# Reading a nanobody interface one substitution at a time

The surface at stake is a greasy helical face with a strand running beside it. The helix offers proline, valine, isoleucine and alanine side chains, then turns more polar, with an exposed aspartate and a tryptophan further along. The strand presents a lysine and an open backbone edge. This surface belongs to the IraD/Gp25-like domain-containing protein of Persephonella hydrogeniphila, possibly one domain of it. The binder covering it is a nanobody, a single antibody domain that touches its target mainly through three loops, CDR1 to CDR3.

Both the structures and the binding outcomes here are computed: interfaces were modelled and then scored, and nothing was measured.

Target sequence: MMLKTEFQNLLEDINQSIDVILFTRKGEKIFEPEFGCGIWELLDRGIEQVPVLIASVYDALNKWEKRIRVDKVKINSFEPNTGQVSIEIYYTMRNNNERGIYRGNLS

Starting binder sequence: QVQLVESGGGVVQTGDSLMLSCTVSGHVSSNSVSGWFRQTPRKQREFVAAILYNGVVEIYGNSVKGRFTVSRDNAKNMVYLRMNSLKPEDTAVYFCAVFQLTGSYSSYRVIDTYWGQGTQVTVSS

Structure prediction before any mutation:
Amino acid sequence: MMLKTEFQNLLEDINQSIDVILFTRKGEKIFEPEFGCGIWELLDRGIEQVPVLIASVYDALNKWEKRIRVDKVKINSFEPNTGQVSIEIYYTMRNNNERGIYRGNLS
Amino acid sequence: QVQLVESGGGVVQTGDSLMLSCTVSGHVSSNSVSGWFRQTPRKQREFVAAILYNGVVEIYGNSVKGRFTVSRDNAKNMVYLRMNSLKPEDTAVYFCAVFQLTGSYSSYRVIDTYWGQGTQVTVSS
């Protein structure tokens, strides 16, 4: 059975965009070096970087994914030494008020 | 100046629940982050949980995954930590903290950090 790679709904596209925003390391996009999120950089910085990370995650989503309103973000597992991160994002699409949930794990 | 007073600590048994409260006095900006940290006598201070001022973003350390919930009530100037399924490993002095940030988007920096005096939580086996 062939995959229909040309057909995707808006919800899947939004969740893929969120995934890229959260897990692109700073500097990976040469054209846009500030694009992404600093989750990986926190692993090297100690506890004083947690507040910067939490504020930066919220702003990154609002800046780079404008099709949604972010209702809640839960970073449920953050362990700097293992690199394991578990994230849930509850959102509302601005164009039609449909709700979505992004779930991601890193590493 | 910002002042923090923790309450709700005590001695409980393995499996019990406990809720810590932190009263925040003074001005905090909409960029602030509130959090909970803990320290045992033989280890460095450990991150437990944090929450953005608007309540939208919560983050948890791996050691408390699924067991603890941070919340805030800005009308009462309170930050909470609900701790469920407590284990002896959770025994520590718990500190409330508030971080004031400046900047925006890709340039946030902590400009002020405030700590409470701590409240002892002891979990018996």

Numbering runs sequentially along each chain, not by an antibody scheme. In the starting model, the binder's CDR2 lies along the target strand. Its V56 and E58 pair backbone to backbone with the strand, and E58 also forms a salt bridge with target K72. Binder F99, L101 and V110, all in CDR3, pack on target P51, while Y108 covers target A55, S56 and D59. Each mutant below is compared with the baseline, the best design so far.

## S to D at position 104, S to H at position 106

The mutant carrying both CDR3 substitutions is set against the baseline, and its binding to the target is predicted to be indistinguishable. The baseline stays as it is. Binder residue 104 only grazes target D59, as serine or as aspartate. At 106, serine hydrogen-bonds to target E34; histidine keeps that bond and adds packing on the same residue. Meanwhile, the backbone hydrogen bond from binder Y105 to target D59 disappears. A small gain and a small loss may simply offset each other.

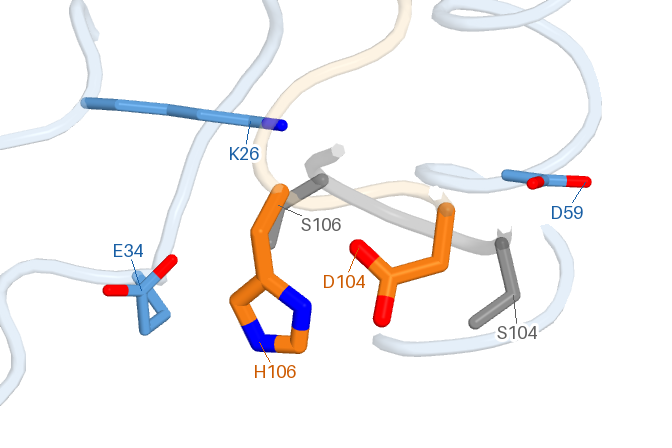
Close-up of S104D and S106H, with the old side chains in gray, the new ones in orange and target residues K26, E34 and D59 in blue. Here and below, any dashes link polar atoms that lie close in one sampled model; some don't hold up in repeat predictions, and the text doesn't count them.

## F to M at position 99, L to P at position 101

Incorporating these two CDR3 substitutions is predicted to reduce affinity greatly, so the baseline is kept. Binder F99 packs on target P51, and methionine still does. L101 packs on target P51 and V52, but proline there makes no lasting contact. Nearby, binder Y108 picks up target V52 and lets go of D59. A likely reason is that proline is both smaller and more rigid than leucine, costing greasy contact, though the pair cannot be separated here.

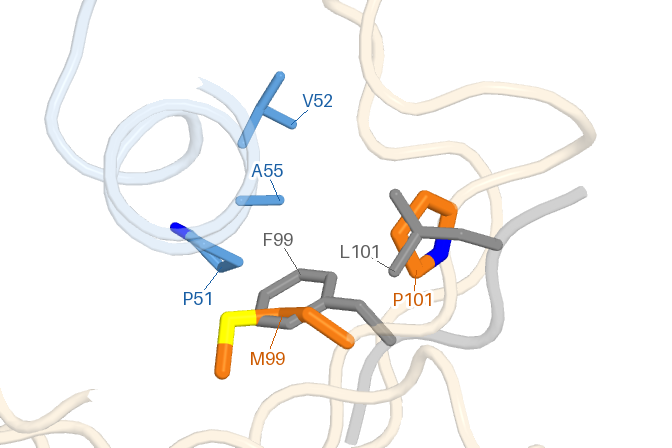
Close-up of F99M and L101P, with target residues P51, V52 and A55.

## E to W at position 58, S to R at position 104

For this mutant, the strength of binding is predicted to shrink by a large margin, and the baseline does not change. Binder E58, in CDR2, forms a salt bridge with target K72 and pairs through its backbone with target V73 and I75. Tryptophan still packs on K72, but the salt bridge and the pairing with I75 are gone. Residue 104 grazes target D59 before and after. The bulky ring may disturb the strand pairing, although S104R could share the blame.

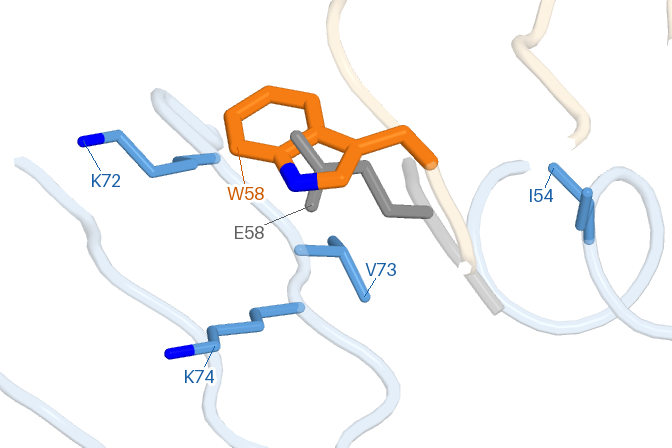
Close-up of E58W, with target residues I54, K72, V73 and K74.

## E to S at position 58, Y to K at position 105

The mutant with serine at 58 and lysine at 105 is set against the baseline, and the two are predicted to bind about equally well. The baseline remains. Serine gives up both the packing and the salt bridge with target K72, yet keeps the backbone pairing with V73 and I75. Binder Y105 packs on target D59, K63 and W64 and hydrogen-bonds to D59 and W64; lysine merely brushes D59. So much lost contact would suggest a weaker binder, and the contacts do not explain why none is predicted.

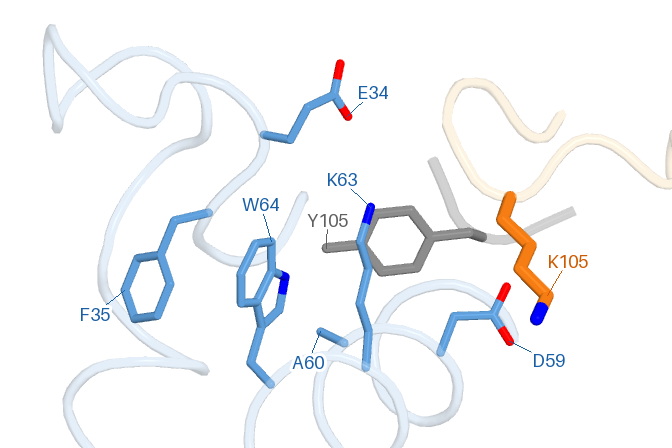
Close-up of Y105K, with target residues E34, F35, D59, A60, K63 and W64.

## L to M at position 101, Y to R at position 108

Incorporating this pair is predicted to leave affinity unaltered, and the baseline carries on. Methionine at 101 packs on target P51 and V52 just as leucine does. At 108, tyrosine packs on target A55, S56 and D59; arginine gives up the first two but forms a salt bridge with D59. Opposite charges attract, so the new salt bridge may repay the lost packing.

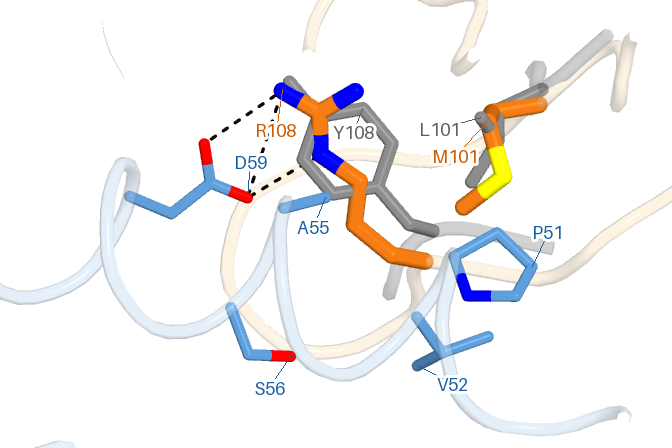
Close-up of L101M and Y108R, with target residues P51, V52, A55, S56 and D59.

## N to M at position 54, Y to M at position 108

For the double methionine mutant, the strength of binding is predicted to shrink, and the baseline is retained. Binder N54, in CDR2, hydrogen-bonds to target Y58, whereas methionine makes no steady contact. At 108, methionine still packs on target A55 and D59 but loses S56. Methionine brings neither a hydroxyl nor a charge to the polar neighborhood of D59, which may matter, but the two changes are not tested apart.

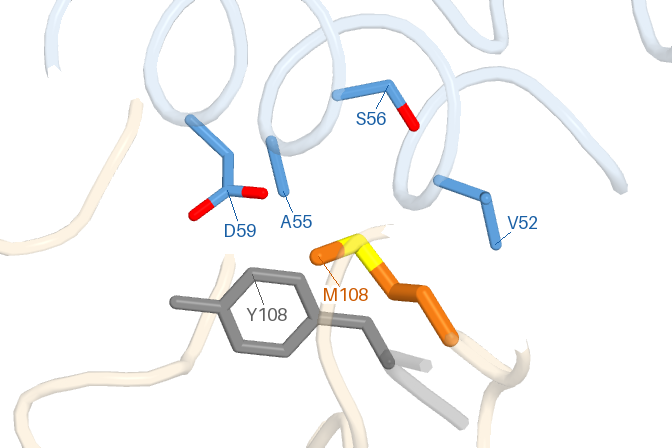
Close-up of Y108M, with target residues V52, A55, S56 and D59.

## I to L at position 51

The mutant with leucine at position 51 is set against the baseline, and its binding to the target is predicted to be inferior. The baseline stands. This CDR2 residue scarcely meets the target: isoleucine and leucine alike only skim target I54. The contacts therefore do not account for the loss. The two side chains are equal in size but branch differently, so the cause may lie in how the loop is supported within the binder itself.

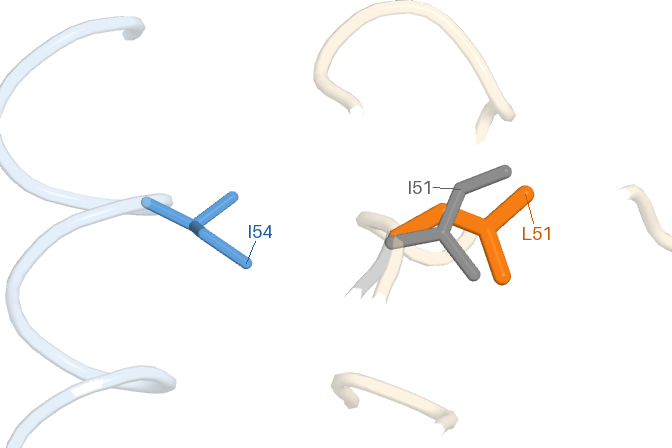
Close-up of I51L, with target residue I54.

## V to I at position 56, V to I at position 110

Incorporating both isoleucines is predicted to boost affinity, and this mutant becomes the new baseline. In CDR2, residue 56 keeps its packing on target Y58 and K72 and its backbone pairing with V73, though it loses contact with V70. In CDR3, residue 110 packs on target P51 as before. Binder Y108 now reaches target V52 as well, while Y105 loses its backbone hydrogen bond to D59. Isoleucine is slightly larger than valine and just as greasy, so fuller packing is a plausible reason; which position matters more is unknown.

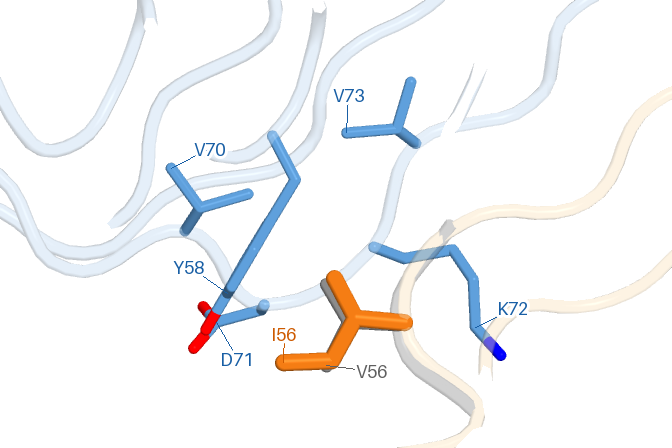
Close-up of V56I, with target residues Y58, V70, D71, K72 and V73.

## Y to G at position 108

For the glycine mutant, the strength of binding is predicted to shrink, so the baseline with two isoleucines is kept. In that baseline, binder Y108 packs on target V52, A55, S56 and D59 and hydrogen-bonds to D59. Glycine retains only a faint touch on V52. Binder I110 gains contact with V52, and Y105 loses K26. This is a single substitution, so the loss belongs to position 108: glycine has no side chain with which to cover the helix.

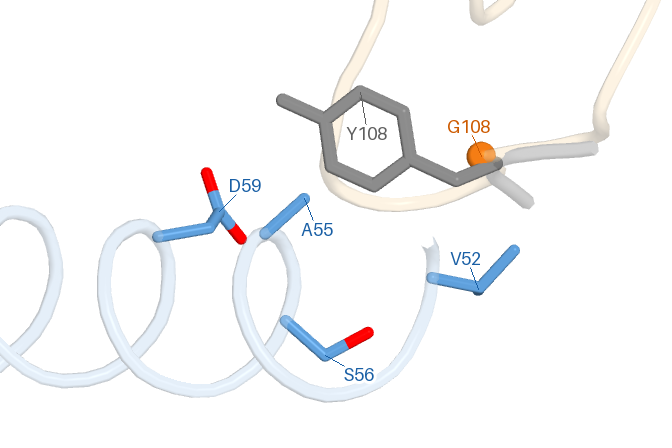
Close-up of Y108G, with target residues V52, A55, S56 and D59.

## L to W at position 52, I to R at position 56

The mutant with these two CDR2 substitutions is set against the baseline, and its binding to the target is predicted to be far inferior. The baseline does not move. Tryptophan at 52 holds on to target I54 and A55 but loses Y58. Arginine at 56 still packs on Y58 and gains a hydrogen bond to the backbone of target V70, yet gives up its packing on K72. Arginine and lysine are both positively charged, so repulsion may contribute, alongside any cost from L52W.

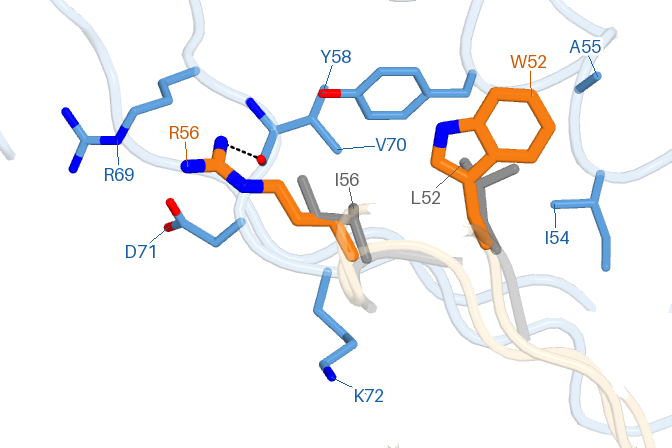
Close-up of L52W and I56R, with target residues I54, A55, Y58, R69, V70, D71 and K72.

## E to Q at position 58, I to Y at position 110

Incorporating glutamine at 58 and tyrosine at 110 is predicted to reduce affinity greatly, and the baseline holds. Glutamine preserves the backbone pairing with target V73 and I75 but cannot form the salt bridge with K72. Tyrosine at 110 actually gains contacts, packing on target P51 and V52 and hydrogen-bonding to the backbone of E48. Since E58S cost nothing alongside Y105K, the missing charge alone is a doubtful explanation; the bulk of the tyrosine may disturb its surroundings.

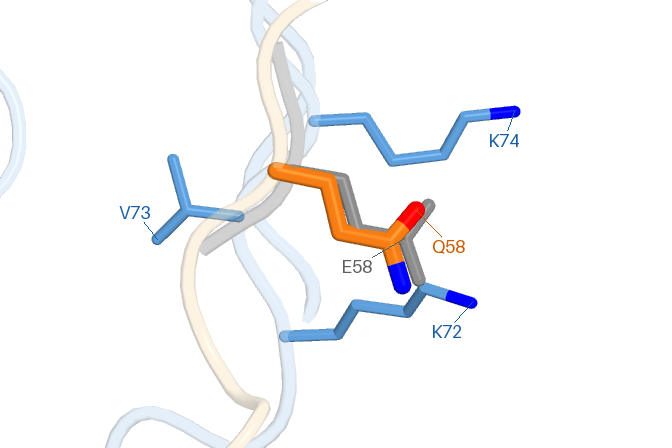
Close-up of E58Q, with target residues K72, V73 and K74.

## F to P at position 99, R to S at position 109

For this CDR3 mutant, the strength of binding is predicted to shrink sharply, leaving the baseline in place. Proline at 99 still packs on target P51, as phenylalanine does. Arginine at 109 only skims target V52, and serine does not reach it. Proline lacks the broad aromatic ring of phenylalanine, which may weaken the cover over P51, but the effect cannot be pinned on either change.

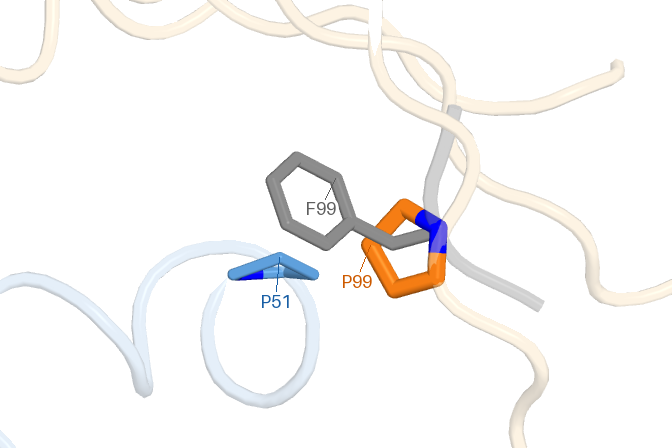
Close-up of F99P, with target residue P51.

## L to M at position 101, Y to H at position 108

The mutant with methionine at 101 and histidine at 108 is set against the baseline, and its predicted binding to the target is inferior. The baseline is unchanged. Methionine keeps target P51 and adds V52. Histidine still packs on target A55, S56 and D59, but loses V52 and the hydrogen bond to D59. Histidine is smaller than tyrosine, which may explain part of the loss. L101M was also present in an earlier mutant predicted to match its baseline, which points toward position 108 without proving it.

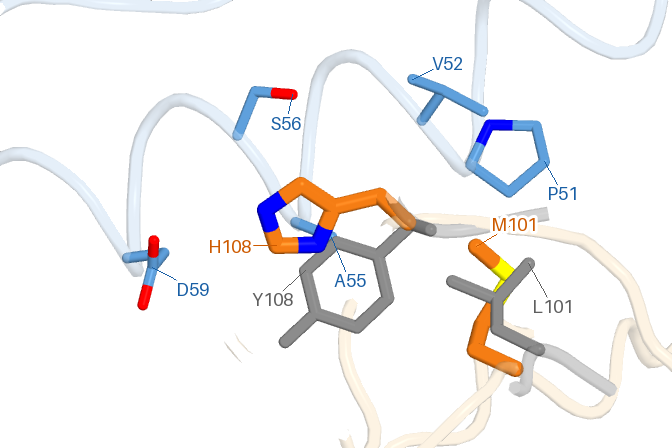
Close-up of L101M and Y108H, with target residues P51, V52, A55, S56 and D59.

## N to D at position 54, Y to W at position 108

Incorporating this pair is predicted to reduce affinity, and the baseline persists. Aspartate at 54 keeps the hydrogen bond to target Y58. Tryptophan at 108 keeps its packing on target A55 and D59 and its hydrogen bond to D59, but drops V52 and S56. Tryptophan is larger than tyrosine and may fit this patch less well, though the modest contact changes leave the result only partly explained.

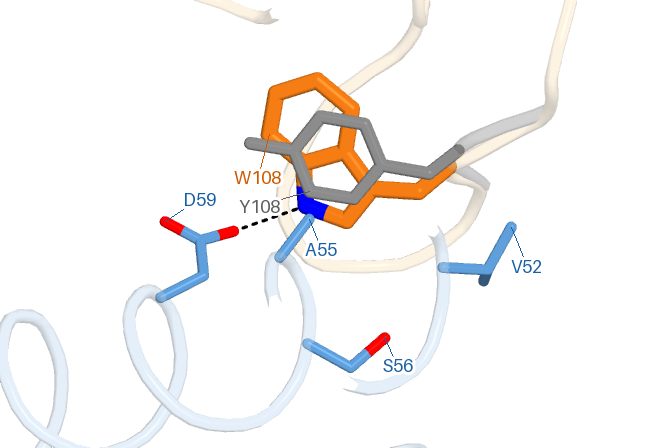
Close-up of Y108W, with target residues V52, A55, S56 and D59.

## V to A at position 33, F to W at position 99

For the mutant with alanine at 33 and tryptophan at 99, the strength of binding is predicted to grow, and it becomes the new baseline. Alanine, in CDR1, keeps target P51 but loses I54. Tryptophan packs on P51, as phenylalanine did. Elsewhere, binder I110 gains target V52 and Y105 regains its backbone hydrogen bond to D59, while N54 loses its bond to Y58. The larger aromatic surface of tryptophan may cover P51 better, perhaps helped by a smaller neighbor at 33.

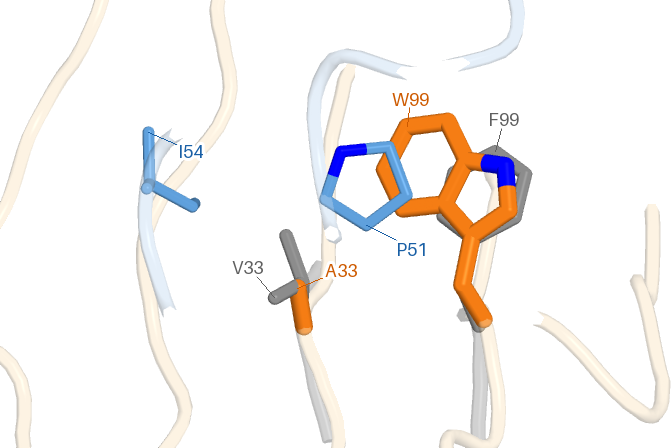
Close-up of V33A and F99W, with target residues P51 and I54.

## Y to R at position 108

The arginine mutant is set against the baseline, and its binding to the target is predicted to be superior, so it replaces the baseline. Tyrosine packs on target V52, A55, S56 and D59 and hydrogen-bonds to D59. Arginine packs only on A55 but forms a salt bridge with D59. Binder Y60 also gains backbone pairing with target S77, and Y105 a backbone hydrogen bond to K26. The attraction between opposite charges probably outweighs the lost packing. The same substitution appeared earlier beside L101M, in a different baseline, with no predicted gain, so its benefit may depend on context.

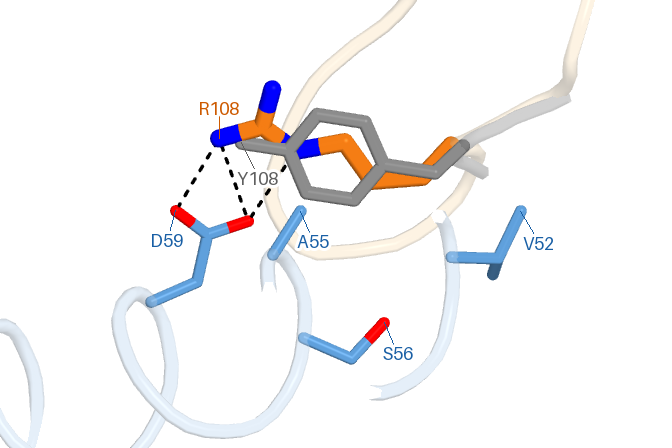
Close-up of Y108R, with target residues V52, A55, S56 and D59.

## The design that emerges

The last mutant is the overall best, and it is predicted to bind far more strongly than the starting design. It differs by five substitutions: V33A, V56I, F99W, Y108R and V110I.

Final binder sequence: QVQLVESGGGVVQTGDSLMLSCTVSGHVSSNSASGWFRQTPRKQREFVAAILYNGIVEIYGNSVKGRFTVSRDNAKNMVYLRMNSLKPEDTAVYFCAVWQLTGSYSSRRIIDTYWGQGTQVTVSS

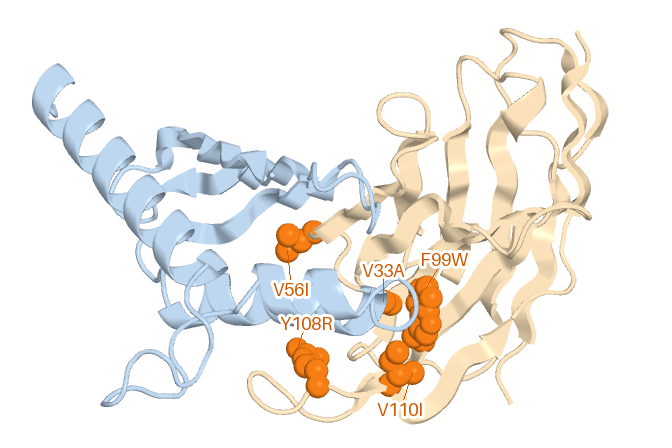
The whole final complex, with the target in pale blue, the binder in pale orange and the side chains that differ from the start shown as orange spheres.

## What this target wants from a binder

The predictions favor a greasy CDR3 over target P51 and V52. Tryptophan at 99 and isoleucine at 110 belong to improved mutants, and leucine or methionine serves at 101. Proline at 99 or 101, and tyrosine at 110, appear only in mutants predicted to be much weaker, each with a partner that may share the blame.

Position 108 faces target D59 and wants a side chain that reaches it. Arginine is favored in the later baseline; glycine is clearly worse, and methionine, histidine and tryptophan appear only in weaker pairs.

Along the target strand, CDR2 favors isoleucine at 56, where arginine sits close to K72 and looks risky. Isoleucine is also preferred over leucine at 51, for reasons the contacts do not show. Glutamate at 58 is the sensible choice opposite K72, but serine was tolerated in one pair, so its salt bridge is not proven essential. Bulky tryptophan at 58 is best avoided.

The broader lesson is to match the surface patch by patch, with greasy side chains over the helix's greasy face and charge opposite charge, and to remember that counting contacts alone does not foretell every outcome.